# Designing a nanobody against an ASCH domain-containing protein

Target, an ASCH domain-containing protein from Bacilli: MTISLLISIYPRHWAVIKNRKKNFEFRPWNISSEKTIDLWVYETSPTKALKYKLIVAPAIIELSKTQHYFMSDELFYQYIDEGKYAYEIIGLEYLETPIELKELKKMGVTAPQNFAYLNKYNELQEKLKKAETKKLF

Starting nanobody, numbered sequentially along its chain: QVQLVESGGGLVQPGGSLRLSCAASGFTISTYGMYWVRQAPGKGPEWLSHMYSYSGFTKYTDSVKGRFTISRDNAKNTLYLQMNSLKPDDTAVYYCVAIRRRRGSLEYWGQGTQVTVSS

Predicted structure:
């Protein structure tokens, strides 16, 4: 079963993620998984909407020598030294109709400071199952 | 003392299969990034496959995707490479490599095992 989380990201990161210029999402938490993780993204002010889903690999604390990254090794390991975990972004889907904060609040959803498990919010989860998405990669 | 000992190499016909083993001692393989690397005559090393520390998530270079499978047995402290649909271009010395840490990486190499694919 795929783990699905709700997280918050600043609007300025959308462009770099969309253009595949951001290899990793760094977080101070480690979600144990052997499979990919779905990260549903609430985009913070001024957007204030659940806008897209990242598909990420399980957390890593080391780079792979089998590939190259846009990020320098030095910067990557600086984050690791700070206690972060790296989730490699391997897919991006966006909602054709973003779910605005007002609607999220009606479903009892608050913007998470770290993360929330999506299964905590049954109504949101059902809405997302039916939502139209467009795969960017 | 850290040791990596590869075995299972040999001569095989094109289209054949081999399974390489890498017995590790002196450390717990699940705490290291584990790799298979090959070096053909006159060429630089090619990093074929990676098993991430802890999670065991895997990556492959394009030349071996779908044909080679990296796996580990934590109870035996052993890494494996299942090689199927072997081609003459796969002829090389195959190394098991363990890497830990970011700054000044600790990097350990086995002595290698020869794989020869020839009719």

Every structure and outcome here is computed, and none comes from a binding experiment.

## The CDR loops around target E62

Step 1. In the starting baseline, binder Y35 rests on target K65 and hydrogen-bonds to the backbone of target L63 and K65, while binder S53 hydrogen-bonds to target E62. What does Y35->D/S53->Y do?

Prediction: The variant underperforms in silico and is set aside. It has no reliable bound structure, so its contacts are unknown, but disturbing two hydrogen-bonding sites is a plausible cost.

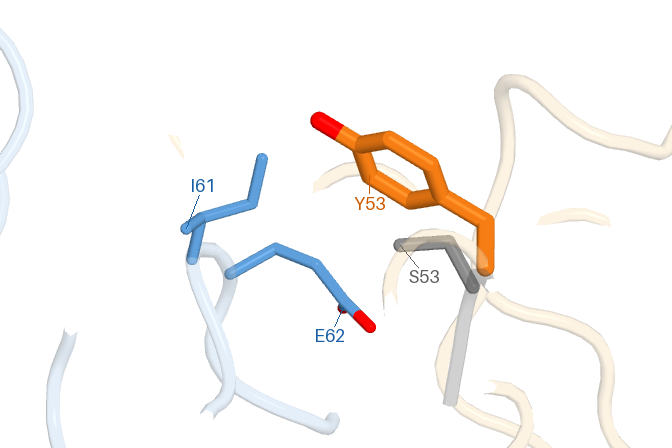
S53->Y beside target I61 and E62, with the old side chain gray, the new one orange and target residues blue. Dashes in these pictures mark polar contacts in a single prediction; some don't hold up in repeat predictions, and the text doesn't count them.

Step 2. Binder G33 and M51 only graze target E62. How does G33->S/M51->N compare with the baseline?

Prediction: The predicted effect is strongly negative, and the baseline stays. No dependable binding mode emerges. Such faint contacts do not explain the loss, though these residues may help shape their loops.

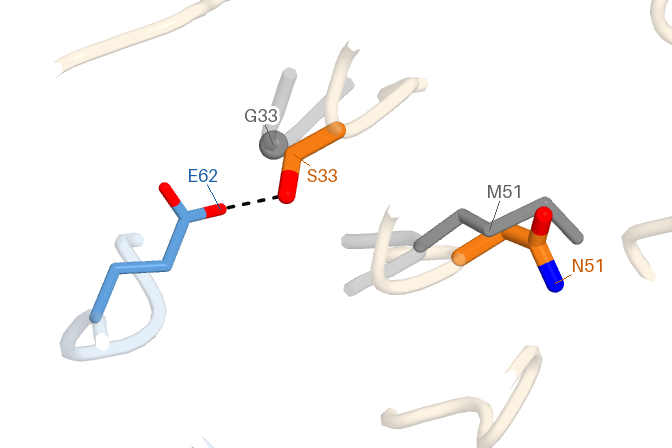
G33->S/M51->N near target E62.

Step 3. In CDR3, binder R102 brushes target D81, and binder E107 brushes target K65. What follows from R102->N/E107->V?

Prediction: The pair is expected to reduce affinity greatly and is dropped. The nanobody's placement becomes uncertain. Each change removes a charge near an opposite one on the target, so longer-range attraction may be lost.

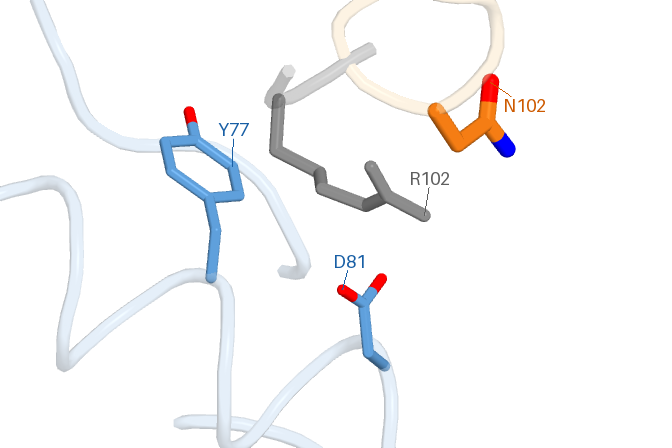
R102->N overlaid on the baseline complex, with target Y77 and D81.

## CDR2 and the aromatic contacts

Step 4. Binder S53 hydrogen-bonds to target E62. Binder K59 lies against target Q67, hydrogen-bonds to it and forms a salt bridge with target E88. What is the effect of S53->P/K59->R?

Prediction: This design outperforms the baseline in silico, and both changes are carried forward. R59 keeps the same kinds of contact as lysine, while P53 has no lasting contact with the target. Arginine's broad guanidinium group may span target Q67 and E88 more easily, or proline may stiffen CDR2. This step cannot separate the two.

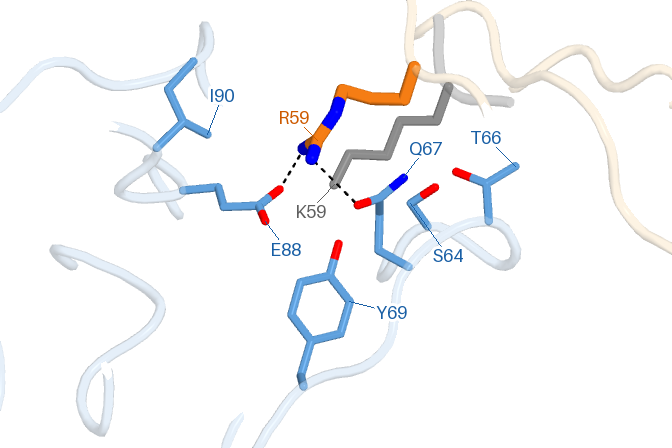
K59->R among target S64, Q67 and E88.

Step 5. In the new baseline, binder Y35 lies against target K65 and T66 and hydrogen-bonds to the K65 backbone. Binder Y52 rests on target I60. How does Y35->R/Y52->D fare?

Prediction: It underperforms by a wide margin in silico and is discarded. No trustworthy complex is modelled. Arginine would bring positive charge near target K65, and aspartate is probably a poor partner for the nonpolar target I60.

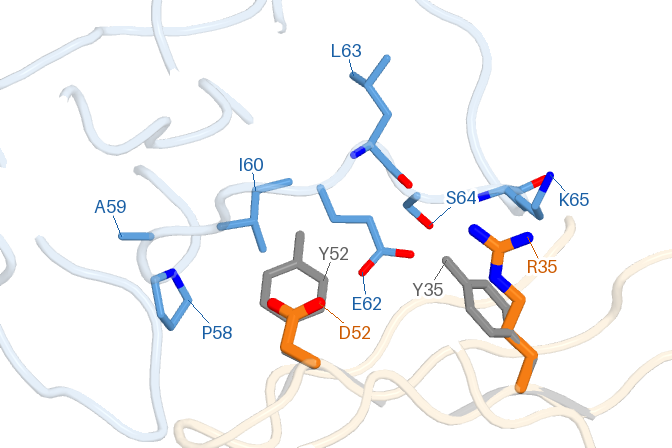
Y35->R/Y52->D overlaid on the baseline complex, with target I60, E62 and K65.

Step 6. Binder Y35 contacts target K65 and T66, and binder F57 nestles against target K35, T36, A57 and P58. What comes of Y35->A/F57->W?

Prediction: Affinity is expected to fall sharply, so the baseline holds. The bound arrangement is unresolved. Alanine may leave a gap beside target K65, and tryptophan may be too bulky for the phenylalanine's site.

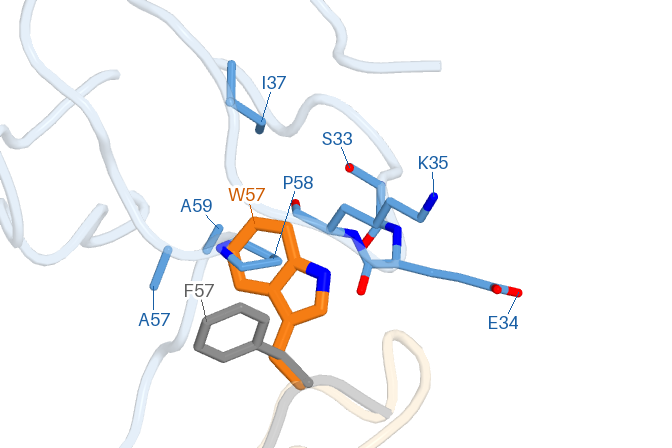
F57->W overlaid on the baseline complex, with target K35, A57 and P58.

Step 7. Binder Y35 hydrogen-bonds to the backbone of target K65, and binder Y52 leans on target I60. What happens when Y35->F/Y52->F removes both hydroxyls but keeps the rings?

Prediction: The predicted effect is large and negative, and neither change is kept. The nanobody cannot be placed reliably. Losing the Y35 hydrogen bond is a reasonable explanation, although the Y52 hydroxyl could matter too.

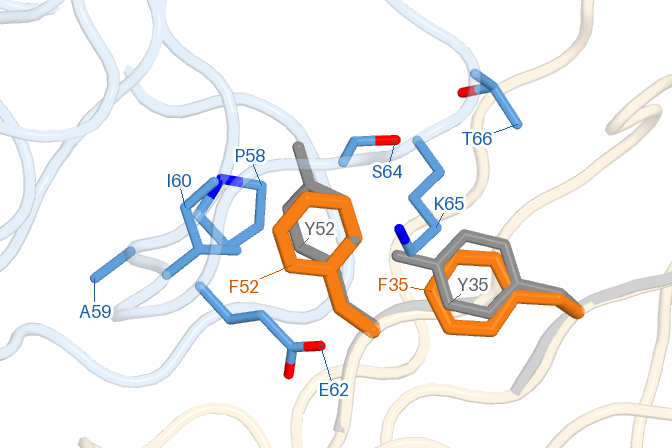
Y35->F/Y52->F overlaid on the baseline complex, with target I60, K65 and T66.

Step 8. Binder R59 engages target Q67 and E88, while binder E107 just reaches target K65. Both charges are preserved in R59->K/E107->D. How does it compare?

Prediction: It underperforms in silico, leaving the baseline in place. K59 keeps the hydrogen bond and salt bridge and also touches target S64, but D107 has no steady partner. The result fits a preference for arginine at position 59, though aspartate's shorter reach could also explain it.

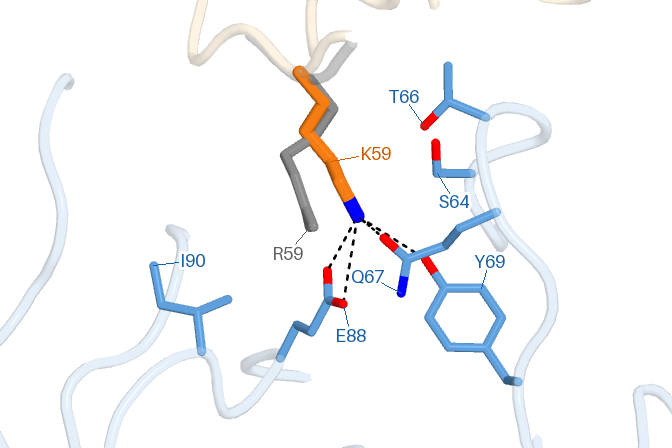
R59->K beside target S64, Q67 and E88.

Step 9. Binder Y52 sits on target I60, and binder R100 makes glancing contact with target E62. What does Y52->M/R100->K do?

Prediction: These changes are expected to reduce affinity substantially and are not adopted. No clear binding mode is found. Since lysine preserves the charge, replacing a flat ring with flexible methionine is a plausible cause, but it is not tested alone.

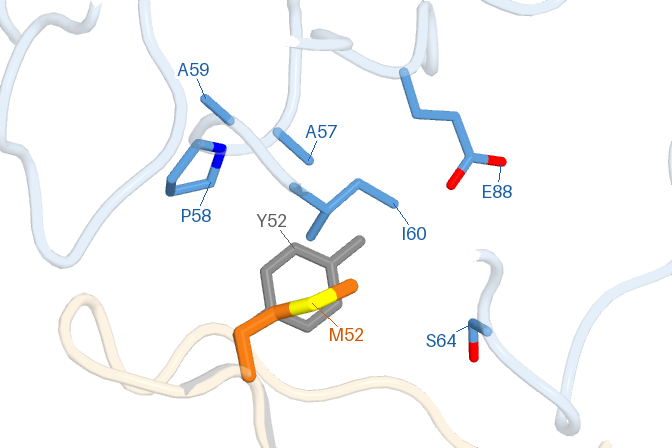
Y52->M overlaid on the baseline complex, with target A57, P58 and I60.

Step 10. Binder Y52 and F57 together cover target A57, P58 and I60, with F57 also reaching target K35 and T36. What results from Y52->N/F57->K?

Prediction: The variant heavily underperforms in silico and is left behind. Its contacts cannot be assigned with confidence. Polar and charged side chains probably cover this largely nonpolar patch less well than two aromatic rings.

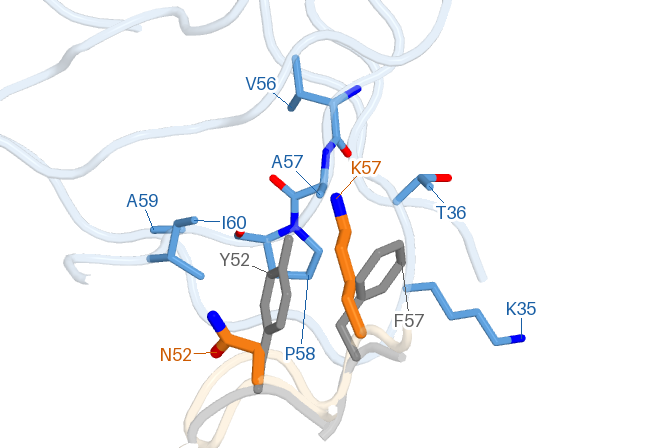
Y52->N/F57->K overlaid on the baseline complex, with target T36, A57, P58 and I60.

Step 11. Binder S55 touches target P58, and binder R59 bonds with target Q67 and E88. What if S55->K/R59->N moves the positive charge along CDR2?

Prediction: The predicted effect is strongly negative, so the baseline is retained. The modelled complex is unreliable. Asparagine cannot form the salt bridge to target E88, and lysine may fit poorly beside target P58.

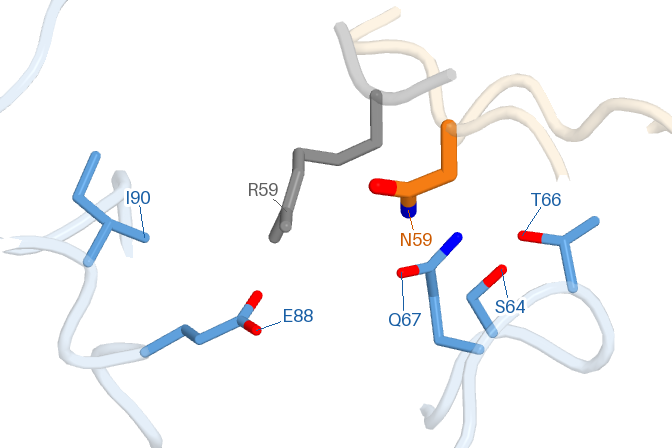
R59->N near target Q67, E88 and I90.

Step 12. Binder F57 fits against target K35, T36, A57 and P58, while binder R59 pairs with target Q67 and E88. How does the conservative pair F57->Y/R59->K fare?

Prediction: It is expected to reduce affinity greatly and is rejected. Y57 still meets target A57 and P58 but loses target K35 and T36. K59 keeps the hydrogen bond and salt bridge, yet rests against target S64 instead of Q67. The added hydroxyl may unseat the ring, and the return to lysine may add to the cost.

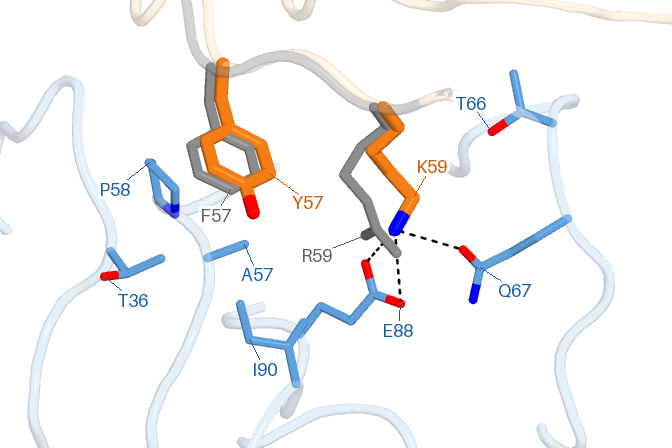
F57->Y/R59->K with target T36, A57, P58, Q67 and E88.

## CDR3 and the surfaces around target P58 and K65

Step 13. Binder F57 covers the patch around target P58. Binder R101 lies along target E62 and Y77 and forms a salt bridge with target D81. What is the effect of F57->I/R101->M?

Prediction: The design underperforms markedly in silico, and the baseline stands. I57 only skims target P58 and A59, and M101 scarcely reaches target E62. The nanobody shifts: its Y52 gains packing and a backbone hydrogen bond at target E62, but its S55 leaves target P58 and its R59 loses the hydrogen bond to target Q67. Giving up both the ring and the salt bridge probably loosens the whole fit.

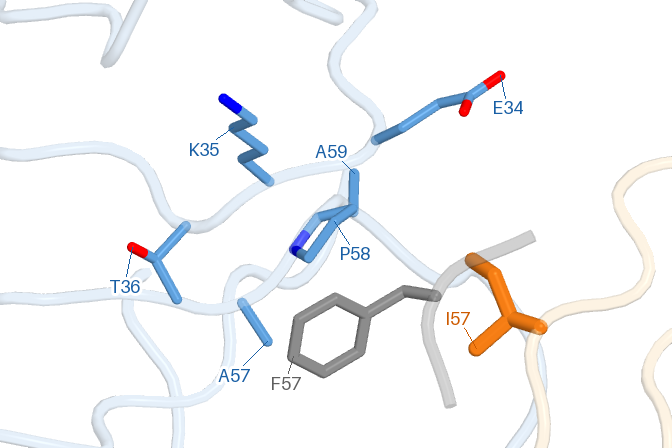
F57->I beside target K35, T36, P58 and A59.

Step 14. Binder Y35 holds target K65 and T66, and binder S55 rests against target P58. What does Y35->S/S55->R do?

Prediction: A large negative effect is predicted, and the pair is dropped. The nanobody binds in a different orientation, with no stable contact from S35. R55 touches target L63 and S64, hydrogen-bonds to the target Q67 backbone and forms a salt bridge with target D73. These new contacts apparently do not make up for the original arrangement.

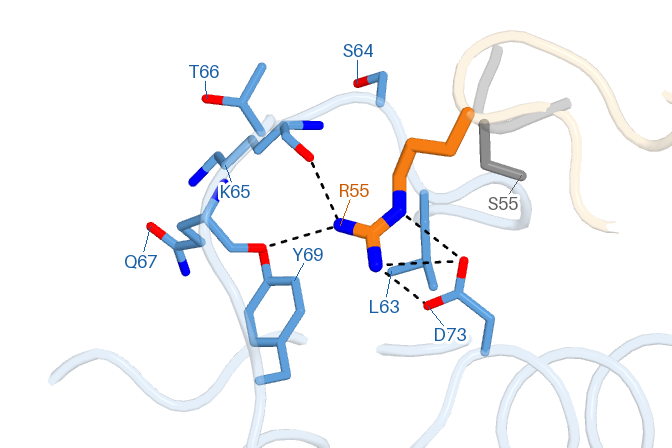
S55->R with target L63, S64, Q67 and D73, the baseline nanobody superimposed on the variant.

Step 15. Binder Y35 meets target K65 and T66, while binder R101 contacts target E62, Y77 and D81. How does Y35->V/R101->S compare?

Prediction: Much lower affinity is expected, so the baseline is unchanged. No convincing complex emerges. Both replacements are probably too short for the old contacts, and serine has no charge to offer target D81.

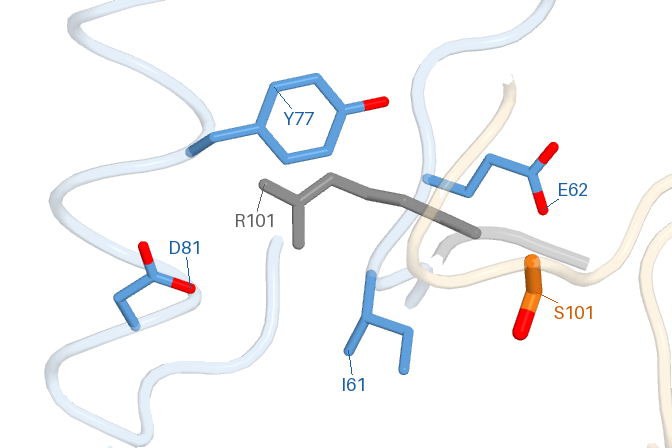
R101->S overlaid on the baseline complex, with target E62, Y77 and D81.

Step 16. Binder Y35 and I99 both press against target K65. What follows from Y35->K/I99->Y?

Prediction: The variant underperforms severely in silico and is not kept. Its position on the target is uncertain. The new lysine may repel target K65, and a tyrosine at position 99 may crowd the site.

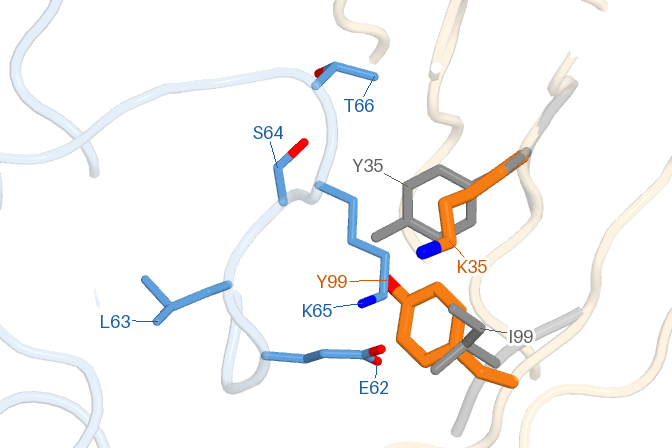
Y35->K/I99->Y overlaid on the baseline complex, with target S64, K65 and T66.

Step 17. Binder Y35 hydrogen-bonds to the target K65 backbone, and binder Y52 touches target I60. Glutamine can hydrogen-bond and methionine is nonpolar. What comes of Y35->Q/Y52->M?

Prediction: The predicted effect is strongly negative, and the baseline remains. There is no dependable structure to inspect, but flexible side chains may be unable to reproduce the shape of the tyrosines.

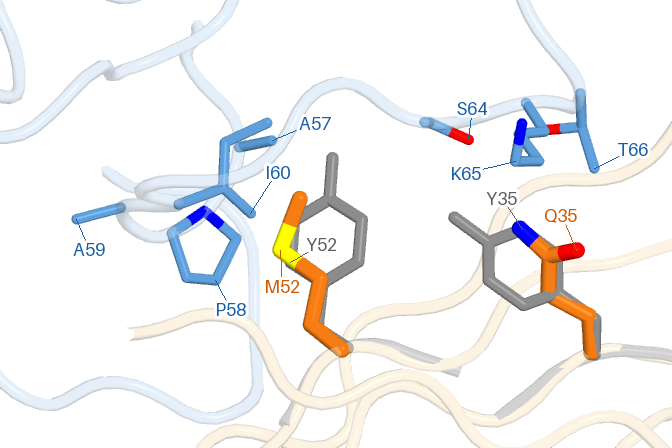
Y35->Q/Y52->M overlaid on the baseline complex, with target I60, K65 and T66.

Step 18. Binder S55 lies against target P58, and binder R100 grazes target E62. How does S55->T/R100->V fare?

Prediction: The pair is expected to enhance affinity and joins the baseline. T55 rests on target S33, while V100 makes no persistent contact. Elsewhere, binder R103 gains a backbone hydrogen bond to target E62, packing against target Y77 and the salt bridge to target D81 that it had in the starting design. Valine may help CDR3 settle differently, though threonine's share cannot be separated out.

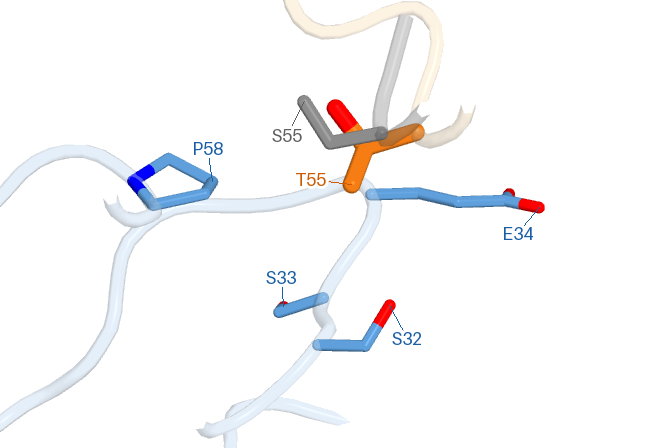
S55->T beside target S32, S33, E34 and P58.

## The whole interface

The best design carries S53->P/S55->T/K59->R/R100->V and far outperforms the start in silico, with moderate confidence in its modelled interface.

Its sequence: QVQLVESGGGLVQPGGSLRLSCAASGFTISTYGMYWVRQAPGKGPEWLSHMYPYTGFTRYTDSVKGRFTISRDNAKNTLYLQMNSLKPDDTAVYYCVAIVRRRGSLEYWGQGTQVTVSS

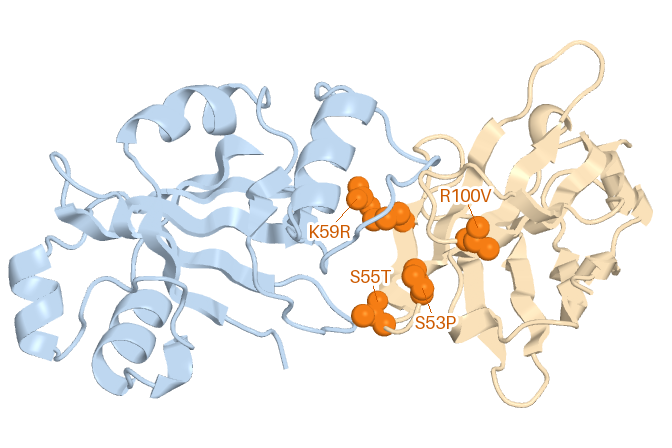
The final complex, with the target pale blue, the binder pale orange and side chains that differ from the start as orange spheres.

Because the changes come in pairs, preferences at single positions are inferences. Around target S64, K65 and T66, the predictions favor binder Y35, which combines ring packing with a hydrogen bond to the target backbone. Every variant that replaces it underperforms in silico. Binder W47, H50 and I99 line the same stretch, and binder E107 forms a salt bridge with target K65.

Over target A57, P58 and I60, the predictions favor the aromatic binder residues Y52 and F57, with a small, neutral neighbor such as T55. Toward target Q67 and E88 they favor a long, positive side chain, best seen as binder R59 alongside P53. In CDR3 they favor a loop, here containing V100, that presents the backbone of R102, R103 and G104 to target E62 and an arginine to target Y77 and D81.

The predictions argue against replacing binder Y35, Y52 or F57, even with similar rings, and against long, positive side chains at position 55. They also disfavor removing the charges that face target K65, D81 and E88, and suggest care with binder G33 and M51, despite how little these touch the target.